Scientist: The target is an SCP2 domain-containing protein: MPADDANPATMEPREFALLVKNTPTSELRRMMRGEKRTAVLDELFARMPSVFRAERARGLEAVVHWNVGDRPDGGTDVYELVISGGRCAISARPDREPGLTLTLGAVDFLQLVTGNAHALALVMRGKMRTKGDLALTAKFPSLFDIPRAGRPAAGSA

The starting nanobody, numbered sequentially along its chain, is: EVKLVESGGGLVQPGGSLRLSCAASGSGSSLELMGWYRQTPGKQRDLVADIFSGGDTDYGDSVKGRFTISRDNTKNTVYLQMNSLKPEDTAVYYCYGARLGEPKYWGQGTQVTVSS

A model of the two together, with the target as the first chain:
């Protein structure tokens, strides 16, 4: 399936993760600079509460701002994630002071939320900037049941 | 304290191959990210390649398709297979490692020289 036809709202999560894994970054960037950007981001963020592992977040209180770049106008879209009382909520209208701000390009965001990149690796590679609680950044894979593309059989990569 | 020990550098002709190794030892030697940077005199260290404990890799543009990074997590060791070497690959290669909340770890560097 070409990246231009990708829609996470209608694809199985693993199917979308595999598409992200196998699509050149230039194509993913073109998609995320086009008219599908907002719908893709809204769907991926809206999915977070449904895959949240409350049992792994016992006692965690956090406000996270996600600044997602690669906009055609050079700006970012900001999504607010609030973890409180064992629950997770998303808003495209941030109104709280964050304990953690994550800034990354949209392609790197796709790689991260589909399990194709690790948050700490993105930070260490300079692809994601963090302000605030770095330990929370590293903890995210344990807080969410992220669908993975799977690993190909030996010799198929 | 974690120590990174490199091996495998040397002199090779253009078109040749070398394999670098870097073993991590010491308390807490399991590192999430391991890899290689290289540096020529008067320039900043540039990413050559790195590999995360889960297998996720990244490569510098000039080495894609010629270099392959791999790791053996049971030995806390990272390997760099360098094929089709060019004079432009001549540099000091530094092993690099990282773990959350700790200073970055660097090896002492090993010279790779590609020359006829």
């Amino acid at each position: 399936m070409p990246a231009d036809d990708a829609n996470p709202a209608t694809m199985e999560p693993r199917e979308f993760a595999l598409l992200v894994k196998n699509t050149p970054t230039s194509e993913l960037r073109r998609m995320m600079r086009g008219e599908k950007r907002t719908a893709v981001l809204d769907e991926l963020f809206a999915r977070m509460p449904s895959v949240f592992r409350a049992e792994r977040a016992r006692g965690l209180e956090a406000v996270v701002h996600w600044n997602v770049g690669d906009r055609p106008d050079g700006g970012t879209d900001v999504y607010e994630l609030v973890i409180s009382g064992g629950r997770c909520a998303i808003s495209a209208r941030p109104d709280r002071e964050p304990g953690l701000t994550l800034t990354l390009g949209a392609v790197d965001f796709l790689q991260l939320v589909t399990g194709n990149a690790h948050a700490l690796a993105l930070v260490m590679r300079g692809k994601m900037r963090t302000k605030g609680d770095l330990a929370l950044t590293a903890k995210f894979p344990s807080l969410f049941d992220i669908p993975r593309a799977g690993r190909p059989a030996a010799g198929s990569a | 304290e974690v120590k990174l020990v490199e091996s495998g550098g040397g002199l090779v002709q253009p078109g040749g191959s070398l394999r670098l190794s870097c073993a991590a030892s010491g308390s807490g030697s399991s590192l999430e990210l391991m890899g290689w940077y290289r540096q020529t005199p008067g320039k900043q260290r540039d990413l050559v390649a790195d590999i995360f404990s889960g297998g996720d890799t990244d490569y510098g543009d000039s080495v894609k398709g010629r270099f392959t990074i791999s790791r053996d997590n049971t030995k806390n060791t990272v390997y760099l297979q360098m094929n089709s070497l060019k004079p432009e690959d001549t540099a000091v290669y530094y092993c690099y490692g990282a773990r959350l909340g700790e200073p970055k770890y660097w090896g002492q560097g090993t010279q790779v020289t590609v020359s006829s």

Colleague: All structures here, and all verdicts on whether binding rises, falls or holds, come from computation rather than measurement.

Scientist: What does K104Q in the nanobody's CDR3 do?

Colleague: It is predicted to impair binding. Lys104 rests against the target's Met124, and the shorter, uncharged glutamine may lose that support, though no reliable pose emerges to check. The starting design remains the incumbent.

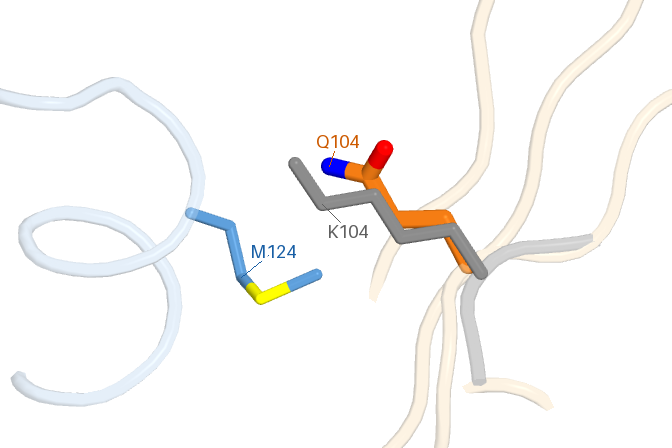
K104Q overlaid on the earlier pose near Met124, with the old side chain gray, the new one orange and target residues blue. In every panel, a dashed line is a polar contact in that particular model; the text counts only contacts that most of the models share.

Scientist: What about D56W with T57L, in CDR2?

Colleague: This design ranks far higher and becomes the incumbent. Asp56 only grazes the target's Asn116, Ala117 and His118 loop, whereas Trp56 lies against all of them, plus Gly115 and Arg148, plausibly burying more surface. Thr57 skims the target's Arg125, while Leu57 finds no lasting partner. The pose also shifts, bringing binder Glu32 and Phe52 onto Met124 and giving binder Gly54 a backbone hydrogen bond to Arg148. This pair alone cannot apportion the credit.

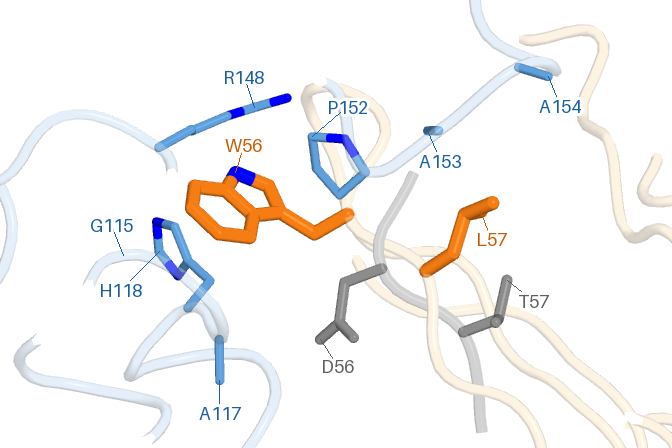
D56W and T57L with target Gly115, Ala117, His118, Arg148 and Pro152.

Scientist: And D50E with W56Y, also in CDR2?

Colleague: That is expected to be a much weaker binder, and its placement is uncertain. The incumbent's Asp50 forms a salt bridge with the target's Arg125. Glutamate keeps the charge but may overreach, while tyrosine offers the target loop a smaller ring than tryptophan. Either could be responsible.

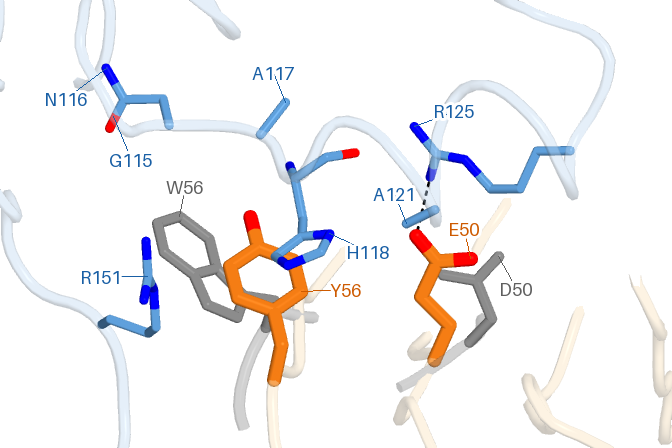
D50E and W56Y with target Asn116, Ala117, His118 and Arg125.

Scientist: How does D58S in CDR2 fare?

Colleague: It ranks far lower, with no dependable pose. Asp58 also forms a salt bridge with the target's Arg125, which neutral serine cannot do. That charge may matter in this incumbent, so aspartate stays.

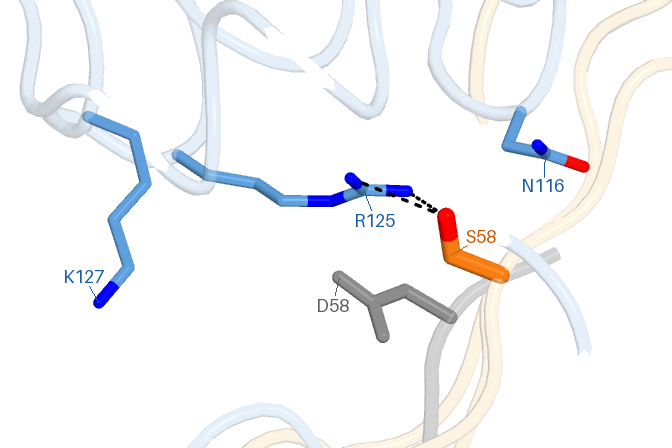
D58S with target Asn116, Arg125 and Lys127.

Scientist: Suppose CDR2 takes I51N and G55F.

Colleague: The design is predicted to bind far worse, and cannot be placed reliably. Ile51 has no consistent target partner, and Gly55 just brushes the target's Arg148. Asparagine might disturb the nanobody's own packing, or phenylalanine might strain a turn suited to glycine.

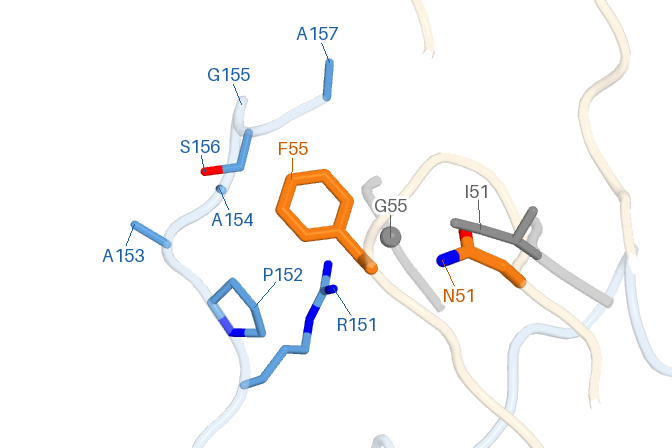
I51N and G55F beside the target stretch from Arg151 to Ala157.

Scientist: What comes of F52E in CDR2 with L100Y in CDR3?

Colleague: They are predicted to impair binding severely. Phe52 covers the target's His118, Leu120, Ala121 and Met124, while Leu100 meets its Leu120, Met124, Leu134 and Ala138. No trustworthy pose results, but a charge and a bulky phenol could each suit this largely hydrophobic surface poorly.

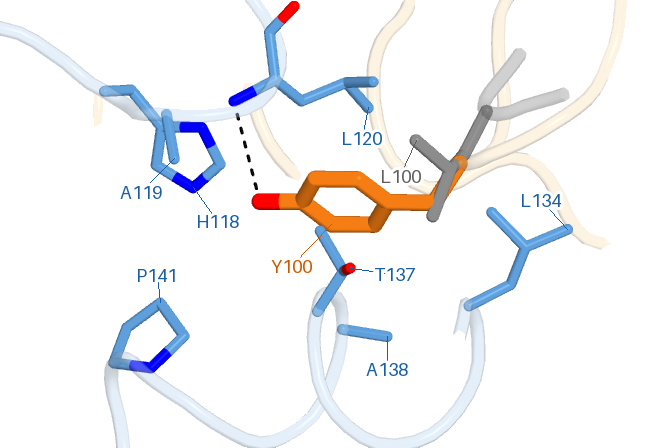
L100Y with target Leu120, Leu134 and Ala138.

Scientist: And G55W together with W56M?

Colleague: That ranks far lower too, with its pose unresolved. Flexible methionine replaces the broad ring lying on the target's Gly115 to His118 loop, and a tryptophan replacing Gly55, near the target's Arg148, evidently does not compensate.

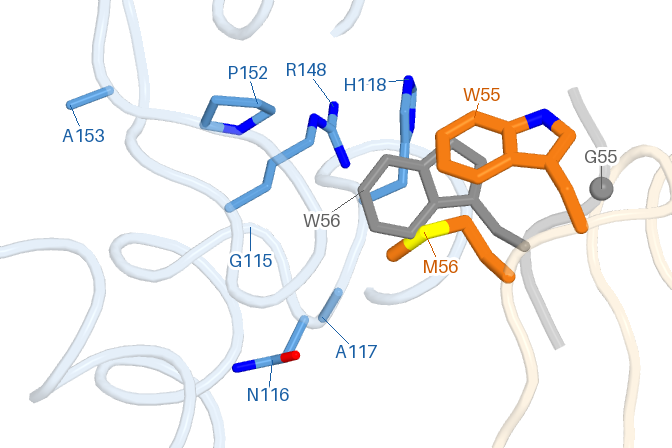
G55W and W56M with target Gly115, Asn116, Ala117, His118 and Arg148.

Scientist: How about G55N with L100M?

Colleague: This is expected to be a weaker binder. Met100 keeps the target's Leu120 but loses Met124, Leu134 and Ala138, suggesting that branched leucine fits better. Asn55 merely grazes the target's Arg151 instead of Arg148, though it may share the blame.

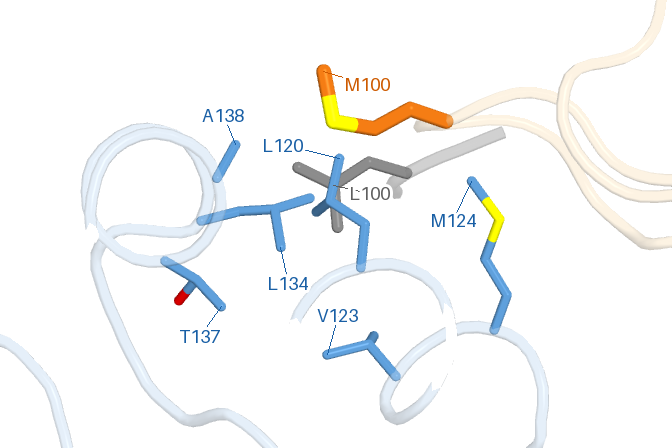
L100M with target Leu120, Met124, Leu134 and Ala138.

Scientist: What happens with I51V and G55R?

Colleague: The design is predicted to bind worse. Val51 only skims the target's Arg125, while Arg55 puts a positive charge near its Arg148, and Gly54 loses its hydrogen bond there. Repulsion may outweigh the gains, a backbone hydrogen bond between Trp56 and Arg125 and a salt bridge from Asp58 to the target's Lys127. The incumbent still carries only D56W and T57L.

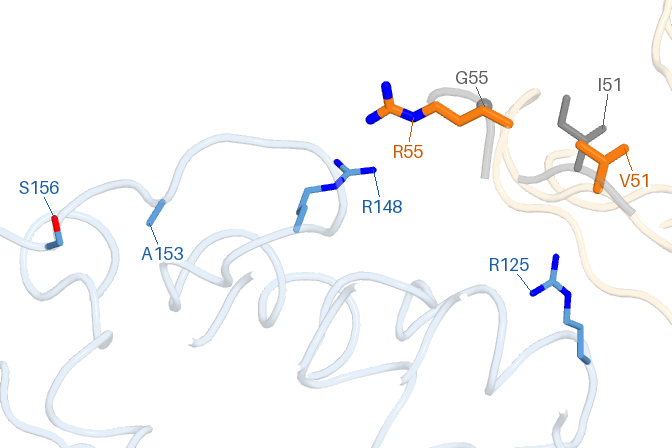
I51V and G55R with target Arg125 and Arg148.

Scientist: What if F52L is combined with K104Q?

Colleague: The pair is predicted to improve binding and joins the incumbent. Leu52 keeps the target's His118 and Ala121 but gives up Leu120 and Met124. In the outgoing incumbent, Lys104 hydrogen-bonds to the backbone of Met124, and Gln104's amide reaches that of Arg125 as well. Leu100 gains the target's Val123, although Asp50 nestles less against Arg125 and Gly54 loses its bond to Arg148. Since K104Q alone ranks lower in the starting design, its effect may depend on context, and neither substitution earns sole credit.

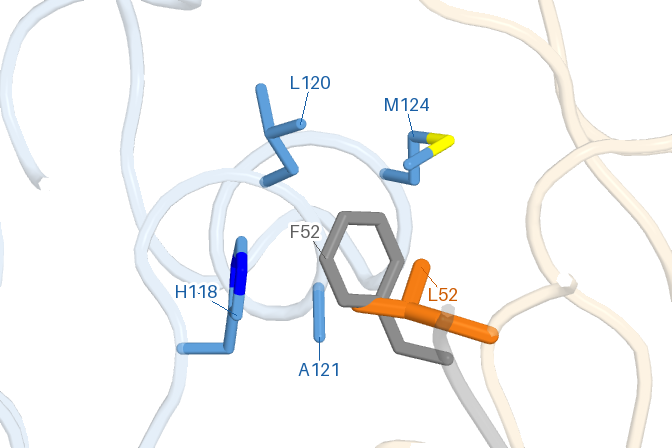
F52L with target His118, Leu120, Ala121 and Met124.

Scientist: Does S29A in CDR1 change anything?

Colleague: Predicted binding is essentially unchanged. Neither serine nor alanine engages the target consistently, so the hydroxyl seems dispensable. The incumbent keeps Ser29.

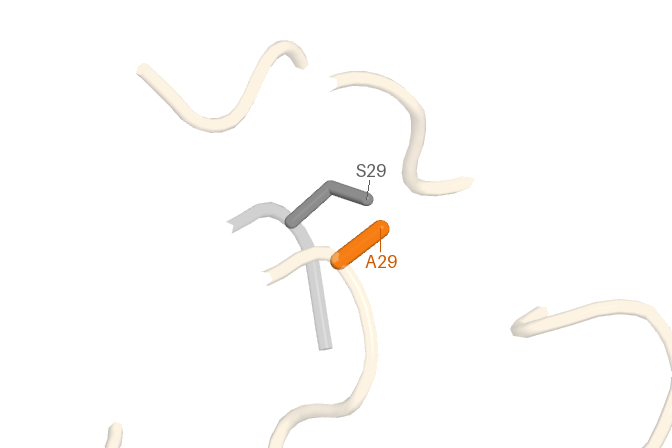
S29A, with no target residue near enough to draw.

Scientist: What does D58S do in the present incumbent?

Colleague: Here it ranks higher and is carried forward. Ser58 hydrogen-bonds to the target's Arg125 in place of the salt bridge, while Asp50 still supplies a countercharge. The same substitution ranks far lower before F52L and K104Q, so perhaps their altered grip around Arg125 makes a small neutral partner preferable. The contacts don't fully explain the reversal.

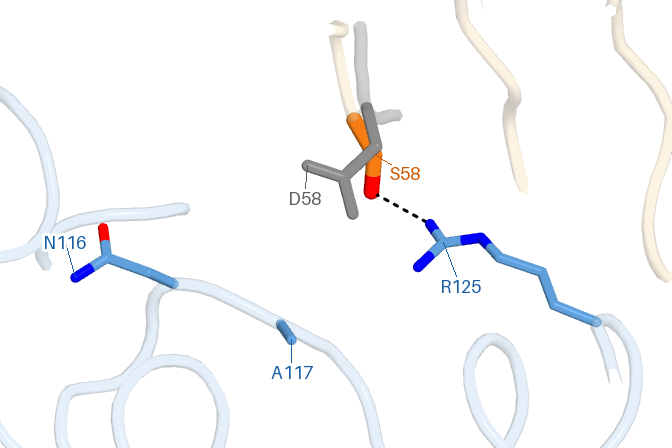
D58S with target Asn116, Ala117 and Arg125.

Scientist: And S29A with E32Q, both in CDR1?

Colleague: The design ranks about level, so the incumbent stands. Position 29 remains unengaged, and Gln32 leans on the target's Met124 just as Glu32 does, suggesting that this contact needs no charge.

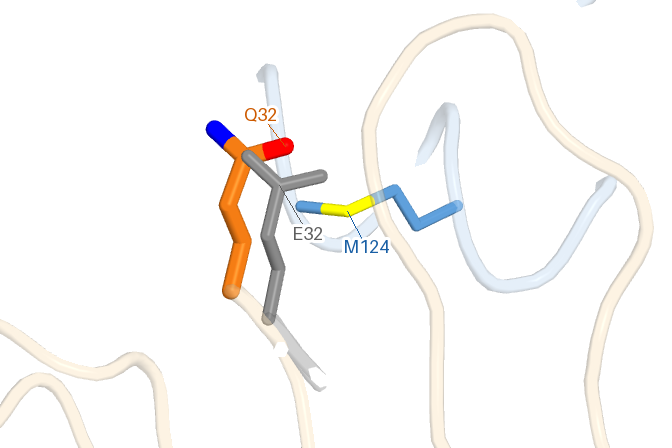
E32Q with target Met124.

Scientist: What about reverting position 57 with L57T?

Colleague: That is predicted to bind about equally. Leu57 now sits against the target's Pro152, and threonine gives that up at little apparent cost. Leucine stays in the incumbent.

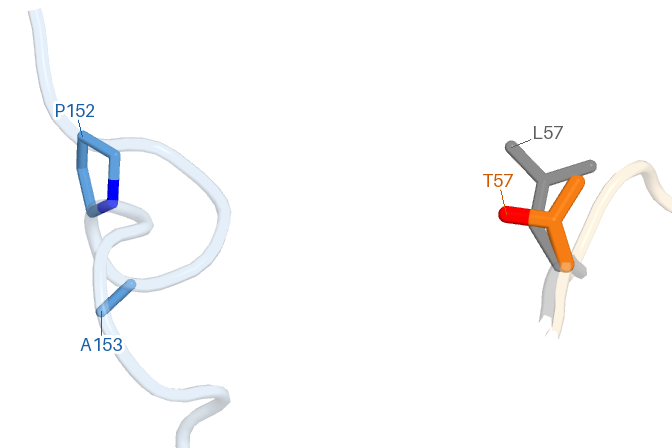
L57T with target Pro152 and Ala153.

Scientist: And reverting both, with W56D and L57T?

Colleague: This is expected to be a far weaker binder. Trp56's contacts with the target's Ala117, His118 and Gly150 vanish, as does Leu57's with Pro152. In a different pose, Asp56 forms a salt bridge with Arg125 and Thr57 grazes it. Because L57T alone is neutral, losing the tryptophan is the likely cause, and the new bridge does not replace it.

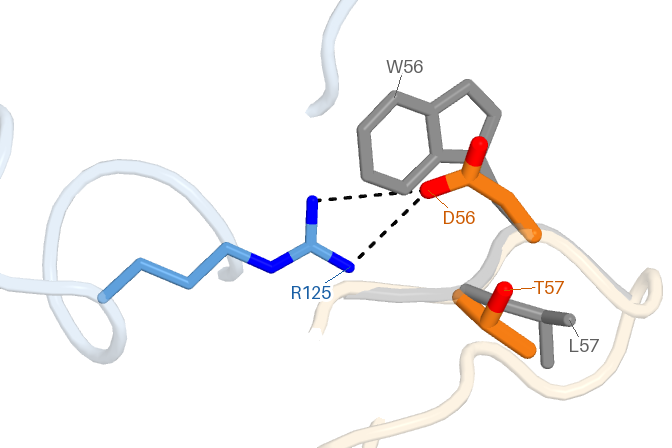
W56D and L57T near target Arg125, with the old binder overlaid on the new pose.

Scientist: How does L52V compare?

Colleague: It ranks lower. Leu52 spans the target's His118 and Ala121, but shorter valine reaches only His118, probably leaving a gap against the helix.

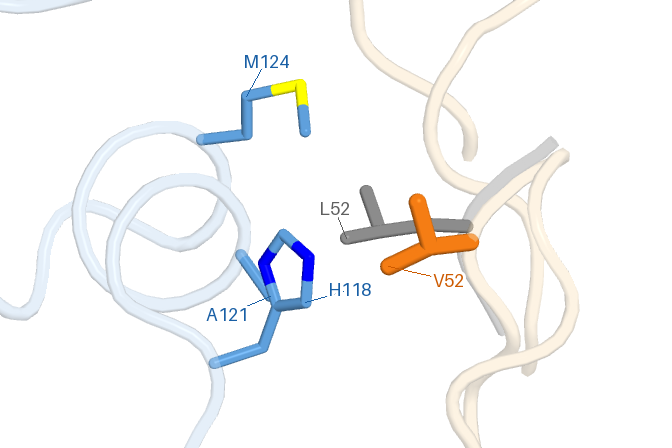
L52V with target His118, Ala121 and Met124.

Scientist: What does Y96Q in CDR3 do?

Colleague: It is predicted to impair binding. Tyr96 lightly touches the target's Arg125, and Gln96 is just as marginal against Met124. Those contacts explain little, though the ring may support neighboring nanobody residues.

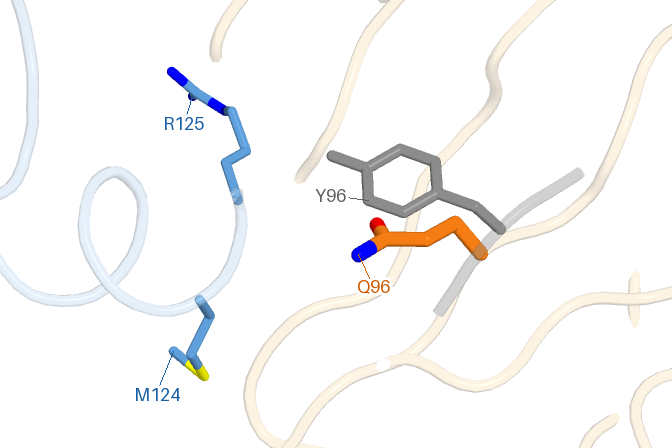
Y96Q with target Met124 and Arg125.

Scientist: And S58Y with Q104W?

Colleague: That design is predicted to bind far worse, with no credible pose. Ser58 hydrogen-bonds to the target's Arg125, and Gln104 to the backbone of Met124 and Arg125. Large rings could break those bonds or crowd the site, but their separate effects are unknown.

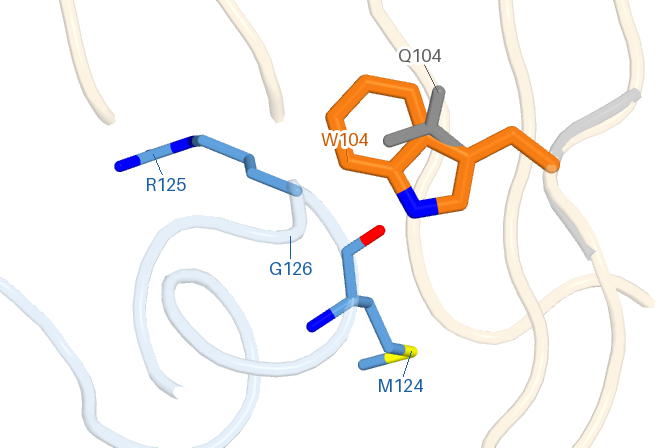
Q104W overlaid on the earlier pose, with target Met124, Arg125 and Gly126.

Scientist: Which design comes out best overall?

Colleague: The incumbent with F52L, D56W, T57L, D58S and K104Q ranks far above the start, with moderate confidence in its predicted interface. Its sequence is: EVKLVESGGGLVQPGGSLRLSCAASGSGSSLELMGWYRQTPGKQRDLVADILSGGWLSYGDSVKGRFTISRDNTKNTVYLQMNSLKPEDTAVYYCYGARLGEPQYWGQGTQVTVSS

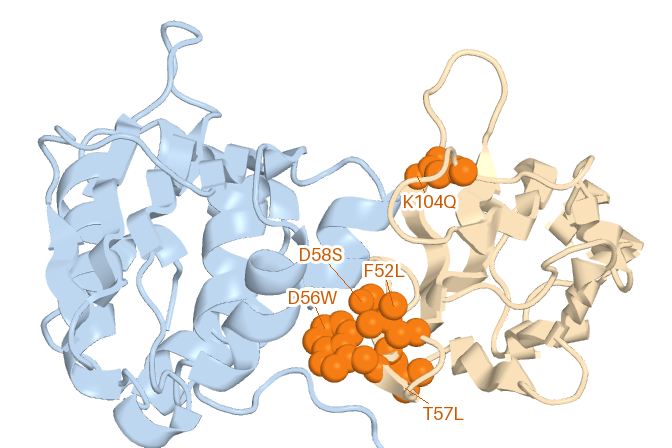
The final complex, with the target pale blue, the binder pale orange and side chains differing from the start as orange spheres.

Scientist: So what does this target want from a binder?

Colleague: The predictions favor a broad aromatic at binder position 56, with tryptophan covering the target's Ala117 and His118 loop. They favor leucine at 52 for His118 and Ala121, and at 100 for the hydrophobic patch of Leu120, Val123 and Leu134. The binder's Glu32, Leu33 and Ala98 surround the target's Met124.

Around the target's Arg125, they favor Asp50 as countercharge, Ser58 as hydrogen-bond partner and Gln104 bonding to the backbone, though serine and glutamine appear only in higher-ranking designs that also carry Leu52. From the framework, Leu47 flanks Arg125 and Asp61 hydrogen-bonds to the target's Thr25. Binder positions 29, 32 and 57 tolerate the modest changes tried.

The predictions argue against valine at 52, aspartate at 56 and glutamine at 96. With less certainty, since these come in paired substitutions, they also discourage replacing Gly55, putting charge at 52, and placing large rings at 58, 100 or 104.